# Fitting a helical minibinder to a DUF35 protein

A tyrosine on one strand of the target offers a binder two kinds of grip: an aromatic ring to lean against and a backbone available for hydrogen bonding. The target is a DUF35 domain-containing protein from Pseudomonadota, and its partner here is a 64-residue minibinder. Every structure and binding effect described below is predicted by computation, not measured.

Target sequence: MATDTRFDGPGPDAQYLQALQERRLMLQHCEDCAAVRFPPALVCRACGSPRLQWRASPGLGSVYSLTTVRDRAGDYNVALVDLEGGARMMSRVEDVAPDAVRIGQRVRARIVAGEEPFVVFAPAEGDAP

Starting binder sequence: QTYKERMAEGIRERLSGEPREVGLEMMDDFFEQMQGMGMSEKQKLKMFDYLMQLVMNRIEELKQ

Predicted complex (target, then binder):
Amino acid sequence: MATDTRFDGPGPDAQYLQALQERRLMLQHCEDCAAVRFPPALVCRACGSPRLQWRASPGLGSVYSLTTVRDRAGDYNVALVDLEGGARMMSRVEDVAPDAVRIGQRVRARIVAGEEPFVVFAPAEGDAP
Amino acid sequence: QTYKERMAEGIRERLSGEPREVGLEMMDDFFEQMQGMGMSEKQKLKMFDYLMQLVMNRIEELKQ
Repeated sequence: MATDTRFDGPGPDAQYLQALQERRLMLQHCEDCAAVRFPPALVCRACGSPRLQWRASPGLGSVYSLTTVRDRAGDYNVALVDLEGGARMMSRVEDVAPDAVRIGQRVRARIVAGEEPFVVFAPAEGDAP
Repeated sequence: QTYKERMAEGIRERLSGEPREVGLEMMDDFFEQMQGMGMSEKQKLKMFDYLMQLVMNRIEELKQ
């Protein structure tokens, strides 16, 4: 039980997607250096440890950077979002006018359901100080 | 020379000091998240253009 369990079940990508199917945003936390990891992996990028523990994220974060993409199906953005508690995700911010998204804006993850669920972000409704 | 190395050279030529360090960190994060994706060369070039835009927009914010 205290051995390396990386090969005892579904891989980290599959575990992440299964959690999303259950409407849970789960991120890997290194037991040895405390780094928080995304994308899923077998070992910690910061220290090489295989001891990564899954923990739920509330999905609250802020826009670290973004750019607008023009597209025939509708304009959207590409955003880098820093999650509270750690990890940076490349995604997009929805439910916002194309020119209204700002760096530093508070956002919250939303899980798009389906056979291959994924995370997008939307403005957070809370009035953060 | 890989795409990552070419992008790093571009960042070093355009930026110095803290802005350069920020740009290189953003690039490393980007490539890790894109690792393993089956993208054509054209798709990779488009994503690199978006990355550069993300880097420059972050750097401009740091100037505030």

The binder's helix 3 lies along target residues Y64 to T67 and reaches V69, V78, L80 and I103. Its helix 2 meets the target's Y64 and M90 and pairs acidic side chains with R37, R45 and R88. Swaps always refer to the binder. Each mutant is compared with the baseline, the best design so far, which is initially the starting sequence.

## Helix 2, the tyrosine and the arginines

M26F is predicted to be strongly deleterious. The binder's M26 rests against target Y64, whereas the phenylalanine mutant cannot be placed reliably on the target. Both side chains are hydrophobic, so shape may be the issue: methionine can bend around a neighbor in ways a rigid ring cannot. M26 stays.

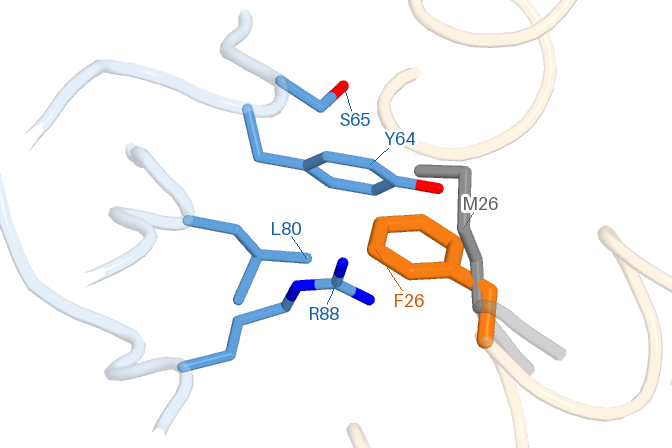
M26F is shown near target Y64, S65, L80 and R88, with the old side chain in gray, the new one in orange and target residues in blue. Throughout, dashed lines are the polar contacts of just the one model drawn; the text follows the consensus of the predictions, so the two can differ.

D29A/E32Y is expected to reduce affinity. Alanine gives up the salt bridge from binder D29 to target R88. Tyrosine still touches target R45 but loses the bridges that E32 makes to R37 and R45. Removing negative charge opposite these arginines is a plausible cost, though each swap's share is unknown. Neither is kept.

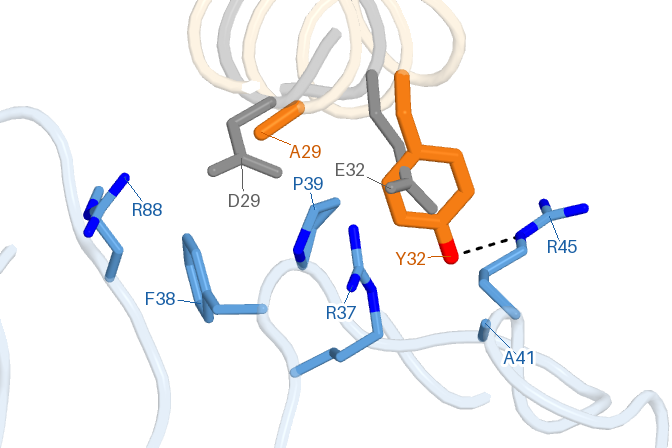
E32Y and D29A appear with target residues including R37, F38, R45 and R88.

## Helix 3 and the edges of the site

L51H/E61Y is predicted to be beneficial and becomes the baseline. Binder position 51 has no lasting contact with the target before or after. At 61, tyrosine takes over glutamate's contact with target I103, and a ring probably suits that nonpolar side chain better than a carboxylate does. Elsewhere, binder E25 gains a salt bridge to target R88, while binder Q33 loses contact with target F38 and P39. The gain belongs to the pair of swaps.

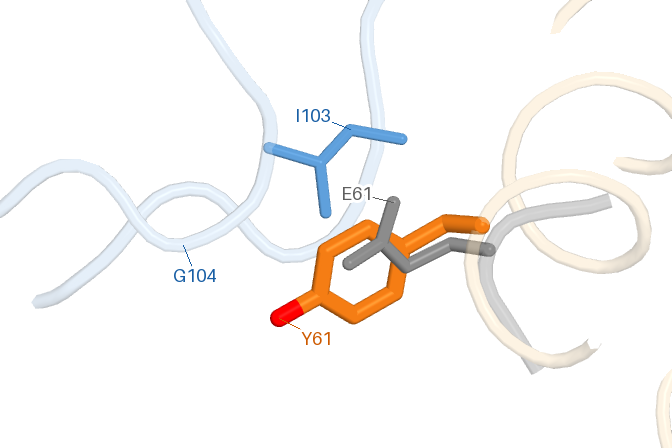
E61Y is drawn beside target I103 and G104.

E25D/L54P is expected to hurt badly and is dropped. In the baseline, binder L54 nestles among target S65, L66, T67, V78 and L80, and its backbone hydrogen bonds to S65. The mutant has no dependable bound arrangement. Proline lacks an amide hydrogen and tends to break helices, which makes it the likelier culprit, but shortening E25 could also disturb the bridge to target R88.

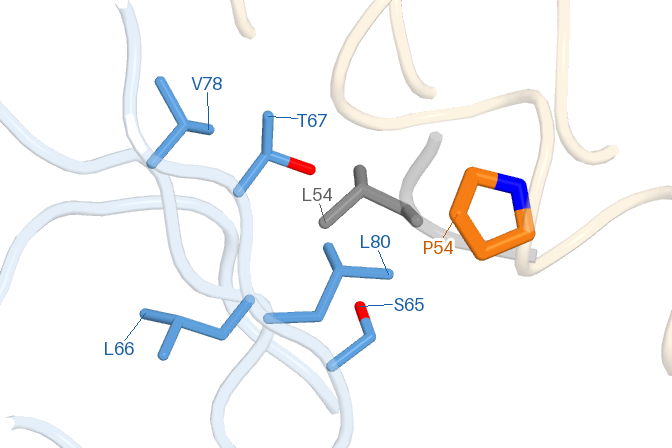
L54P is shown among target S65, L66, T67, V78 and L80.

For E25Q/M37I, the predicted effect is neutral, so the baseline stands. Glutamine loses the salt bridge to target R88, and binder residue 37 trades contacts with target Y16 and L17 for one with D13. Binder Y50 also parts from target V78. These contacts may be dispensable, or the changes may offset one another.

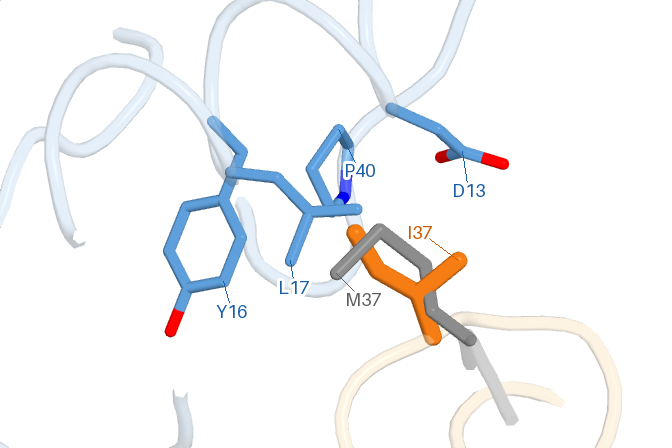
M37I appears with target D13, Y16, L17 and P40.

## The loop at target I103

K4I/Y61E is expected to reduce affinity sharply and is set aside. Binder position 4, on helix 1, makes no regular target contact with either side chain. The restored glutamate at 61 still reaches target I103, but binder E25 loses target R88 and binder F30 loses target M90, while binder Y50 gains a hydrogen bond to target Y76. This supports a preference for tyrosine at 61, although K4I may carry its own cost.

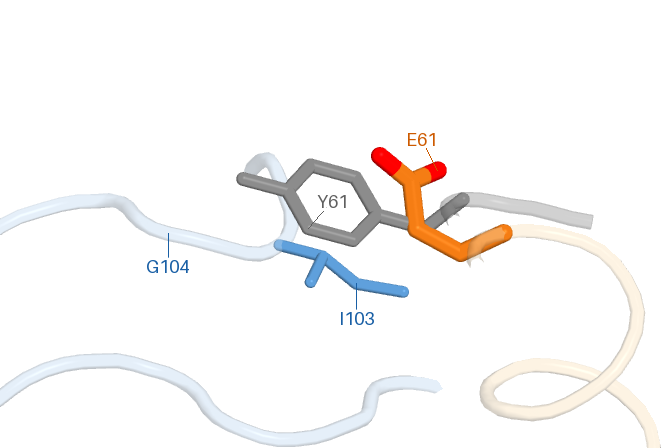
Y61E is drawn next to target I103 and G104.

Q35E/Y61A is predicted to be deleterious, leaving the baseline unchanged. Binder Q35 only grazes target R45, and glutamate forms no stable contact there despite its complementary charge. Alanine at 61 still meets target I103, while the bridge from binder E25 to target R88 disappears. A methyl group presumably covers less of the isoleucine than a ring does, but the two swaps cannot be separated.

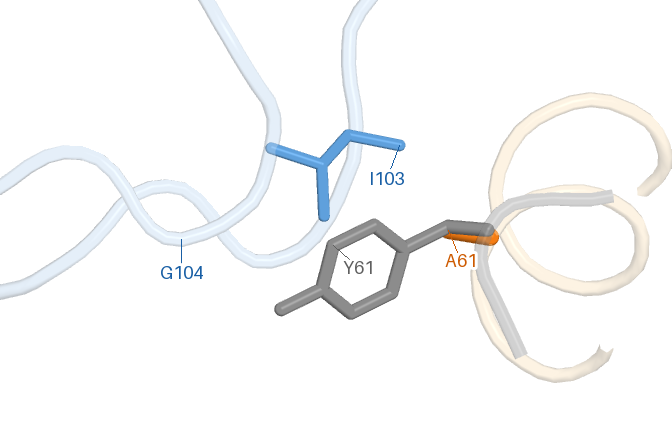
Y61A is shown facing target I103 and G104.

## The strand surface around target V78

With L54K/Y61F, a large loss of affinity is expected, and neither swap is kept. No trustworthy complex emerges, so the new contacts are unknown. Phenylalanine retains a ring for target I103, whereas lysine brings a charge to the spot where leucine meets target V78 and L80. The cost of burying that charge is the more plausible explanation.

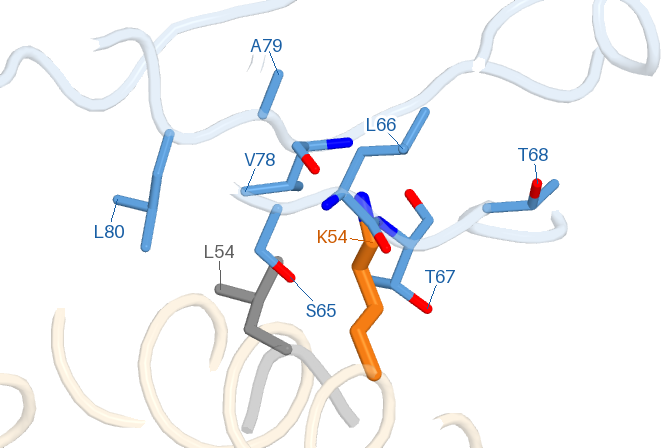
L54K, laid onto the earlier design's pose, is shown with target residues including S65, T67, V78 and L80.

Q33E/L54Y is predicted to be highly deleterious and is discarded. Its position on the target is also uncertain. In the baseline, binder Q33 hydrogen bonds to the backbone of target R88 and M90, and glutamate lacks the amide group that lets glutamine donate such bonds. Tyrosine, meanwhile, may be too bulky for the space that binder L54 fills. Either change could account for the result.

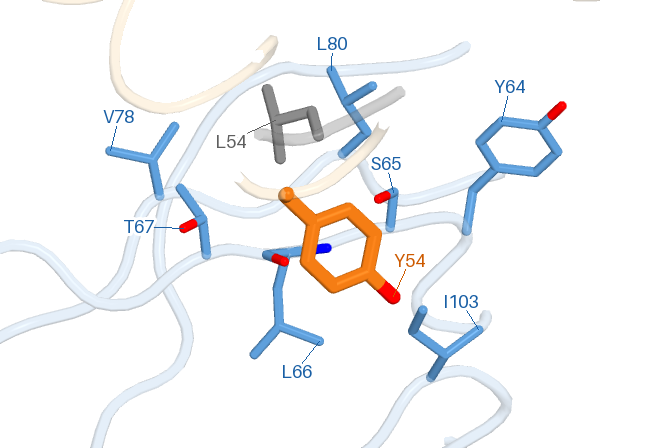
L54Y, overlaid on the earlier design's pose, appears with target residues including Y64, S65, V78 and L80.

Y50V is expected to enhance affinity and joins the baseline. The binder's tyrosine touches target V69 and V78, while valine in this model touches only V78. As a lone swap it earns the credit, yet the contacts do not explain the gain. Perhaps a compact nonpolar side chain lets the helix settle more comfortably against the strands.

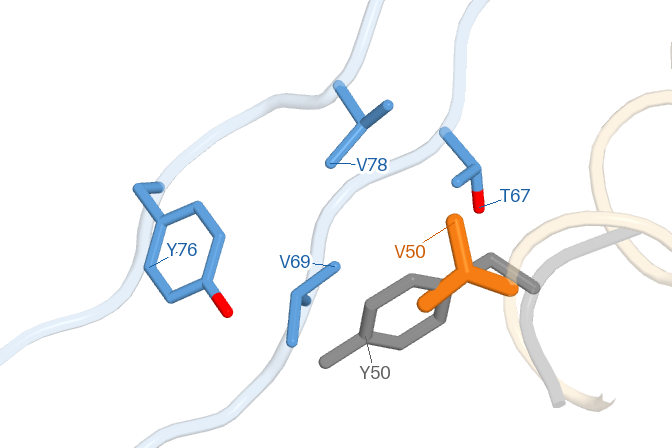
Y50V is drawn with target T67, V69, Y76 and V78.

## Along the strand from target Y64 to T67

M26W/R58W is expected to hurt severely and is not carried forward. Both original side chains lie against target Y64, and binder R58 also hydrogen bonds to its backbone. With the tryptophans, the binder shifts: W26 moves to target F38, P39, M89 and M90, and W58 to target V78, M90 and S91. Binder E25 and L54 lose target R88 and V78, respectively. The large rings seem to find new partners at the expense of the original fit.

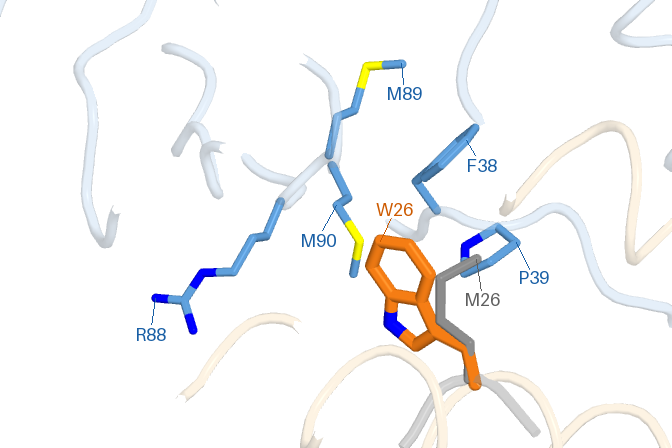
M26W is shown with the old binder laid onto the new pose, near target F38, P39, R88, M89 and M90.

The prediction for N57Q/R58Y is strongly deleterious, so the baseline holds. Binder N57 hydrogen bonds to the backbone of target L66, but the longer glutamine merely brushes that region. Tyrosine at 58 stays against target Y64 without arginine's bond to its backbone, and binder E25 loses target R88. Giving up these bonds to the strand probably matters, since they depend closely on reach and direction.

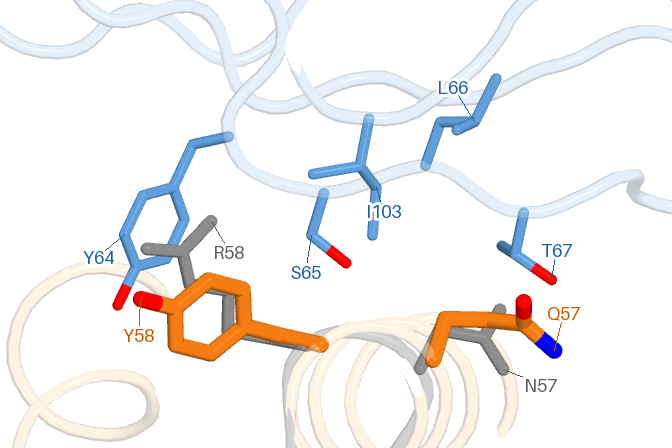
R58Y and N57Q appear alongside target Y64, S65, L66, T67 and I103.

M26G/R58T is expected to reduce affinity greatly and is dropped. Glycine has no side chain to replace methionine's contact with target Y64, and it generally destabilizes helices. Threonine still touches Y64 but hydrogen bonds to target S65 in place of the Y64 backbone. Binder E25 also loses target R88, and binder L54 loses target V78. Both swaps plausibly loosen the hold on the tyrosine.

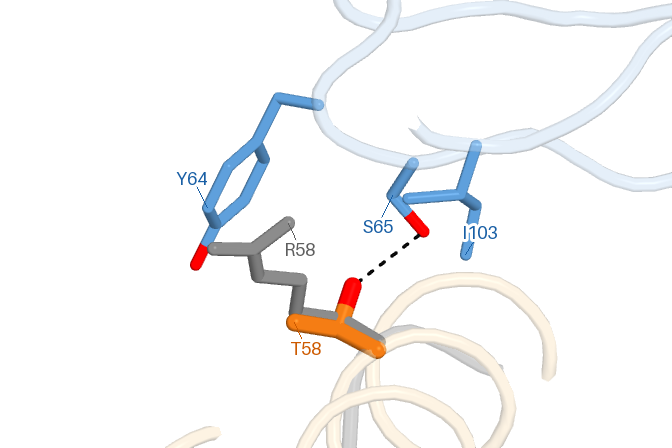
R58T is drawn with target Y64, S65 and I103.

E25A/R58L is predicted to be deleterious and is not adopted. Alanine removes the salt bridge to target R88. Leucine preserves contact with target Y64, but its side chain cannot hydrogen bond. Because the earlier mutant containing E25Q loses the same bridge with no net predicted cost, suspicion falls mainly on position 58.

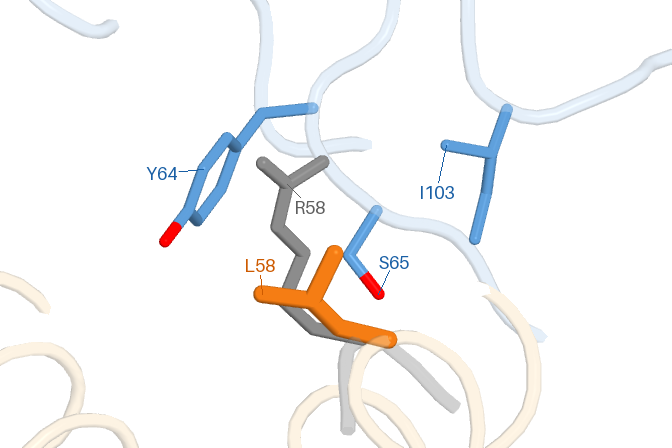
R58L appears beside target Y64, S65 and I103.

L54M/Y61N is expected to hurt, and the baseline stays. Methionine keeps leucine's contacts and adds target A79, while asparagine remains against target I103. The bridge from binder E25 to target R88 is lost. A small polar residue may be a poor partner for I103, or flexible methionine may cost more to hold in place. The extra contact alone is no guide to the outcome.

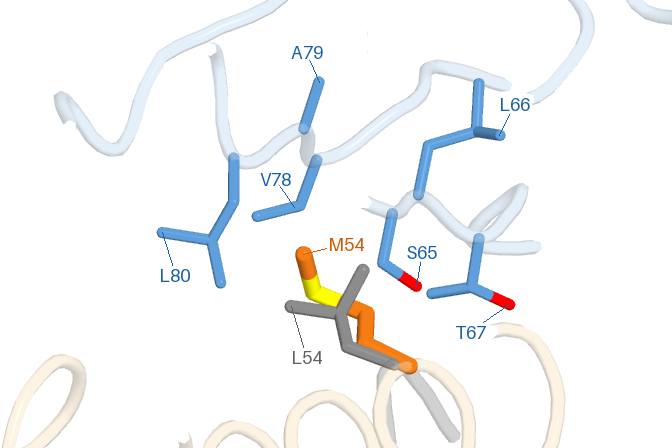
L54M is shown among target S65, L66, T67, V78, A79 and L80.

On its own, R58F is expected to reduce affinity, so arginine is retained. Phenylalanine still lies against target Y64, but the hydrogen bond to that residue's backbone is gone. With no second swap to confuse the reading, this suggests that placing one ring against another does not replace arginine's polar interaction.

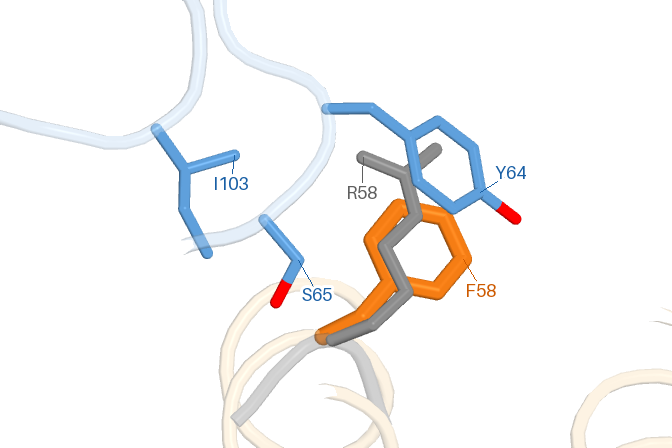
R58F is drawn near target Y64, S65 and I103.

P19Y/L54I is expected to help, and both swaps enter the baseline. Binder position 19 has no persistent target contact in either form, though replacing proline could affect helix 2. Isoleucine keeps the backbone hydrogen bond to target S65 and the contacts with S65, L66, T67 and V78. It leaves target L80, which binder F30 now touches.

Other contacts adjust too. Binder D29 settles against target R88, and the backbone of binder R58 gains a hydrogen bond to target S65. The binder loses its E25 bridge to R88, its M47 contact with M90 and its Q53 hydrogen bond to T67. Isoleucine is leucine's size but branches closer to the backbone, which may seat the helices better, although neither swap is tested alone.

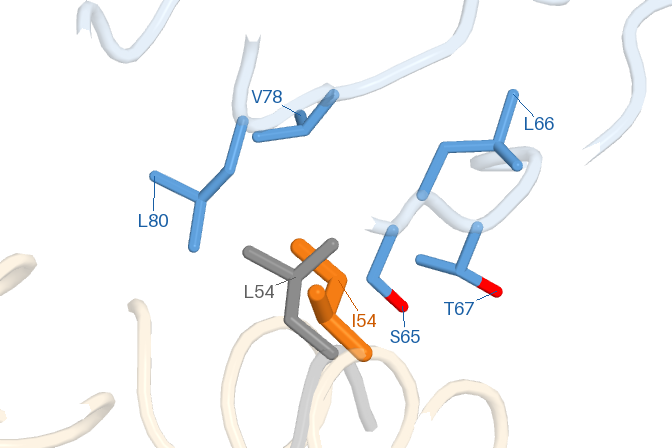
L54I appears with target S65, L66, T67, V78 and L80.

R58T alone is predicted to be strongly deleterious and is not kept. Threonine touches target Y64 and hydrogen bonds to S65, but arginine's bond to the Y64 backbone is lost. Binder D29, F30 and Q33 no longer rest against target R88, L80 and F38, respectively. Contacts return between binder Q33, M47 and Q53 and target P39, M90 and T67, apparently without compensating. Every replacement tried at 58 loses the bond to the Y64 backbone, which suggests that arginine's reach and hydrogen bond donors both matter.

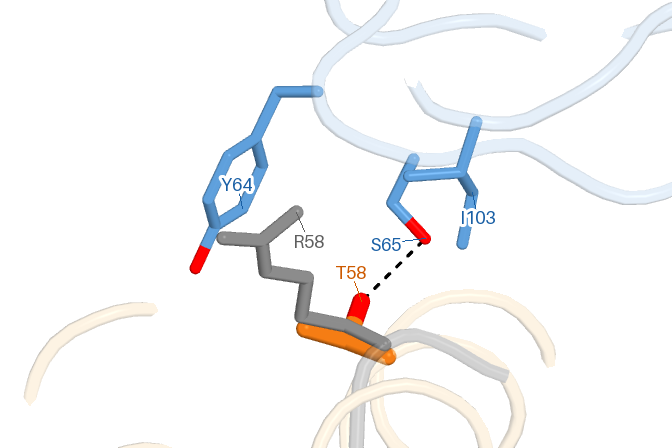
R58T is shown next to target Y64, S65 and I103.

## The whole interface

The best design carries P19Y/Y50V/L51H/L54I/E61Y and is predicted to be a large improvement on the start. Its interface is modelled with confidence, with binder V50 touching both V69 and V78 of the target.

Final binder sequence: QTYKERMAEGIRERLSGEYREVGLEMMDDFFEQMQGMGMSEKQKLKMFDVHMQIVMNRIEYLKQ

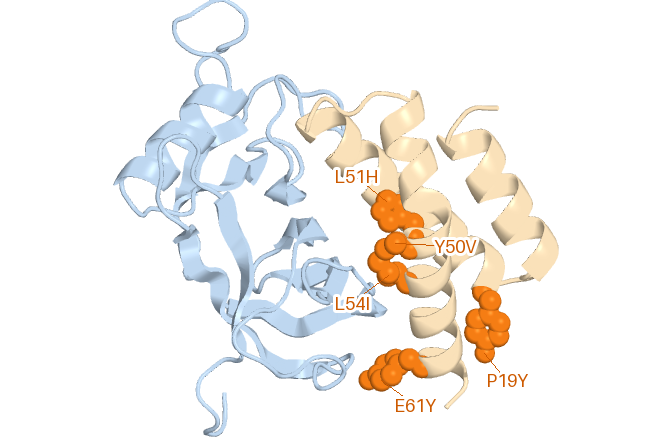
The final complex shows the target in pale blue and the binder in pale orange, with side chains that differ from the start as orange spheres.

The predictions favor a binder whose helix 3 hydrogen bonds to the target's strand and covers the nonpolar surface beside it. The clearest preference is arginine at 58, bonded to the backbone of target Y64, with asparagine at 57 probably serving likewise at L66. Position 54 suits isoleucine or leucine, and position 50 does better with compact valine than with tyrosine. Tyrosine at 61 appears to suit target I103, though that evidence comes entirely from paired swaps.

On the binder's helix 2, the models favor flexible methionine at 26 against target Y64. They also retain F30 against target L80 and M90, acidic residues at 29 and 32 opposite the arginines, and Q33 bonded to the backbone of target R88 and M90. The salt bridge from binder E25 looks optional. The predictions argue against large rings or glycine at 26, against proline, charge or a bulky ring at 54, against removing both acids at 29 and 32, and against giving up the hydrogen bond from R58 for nonpolar contact alone.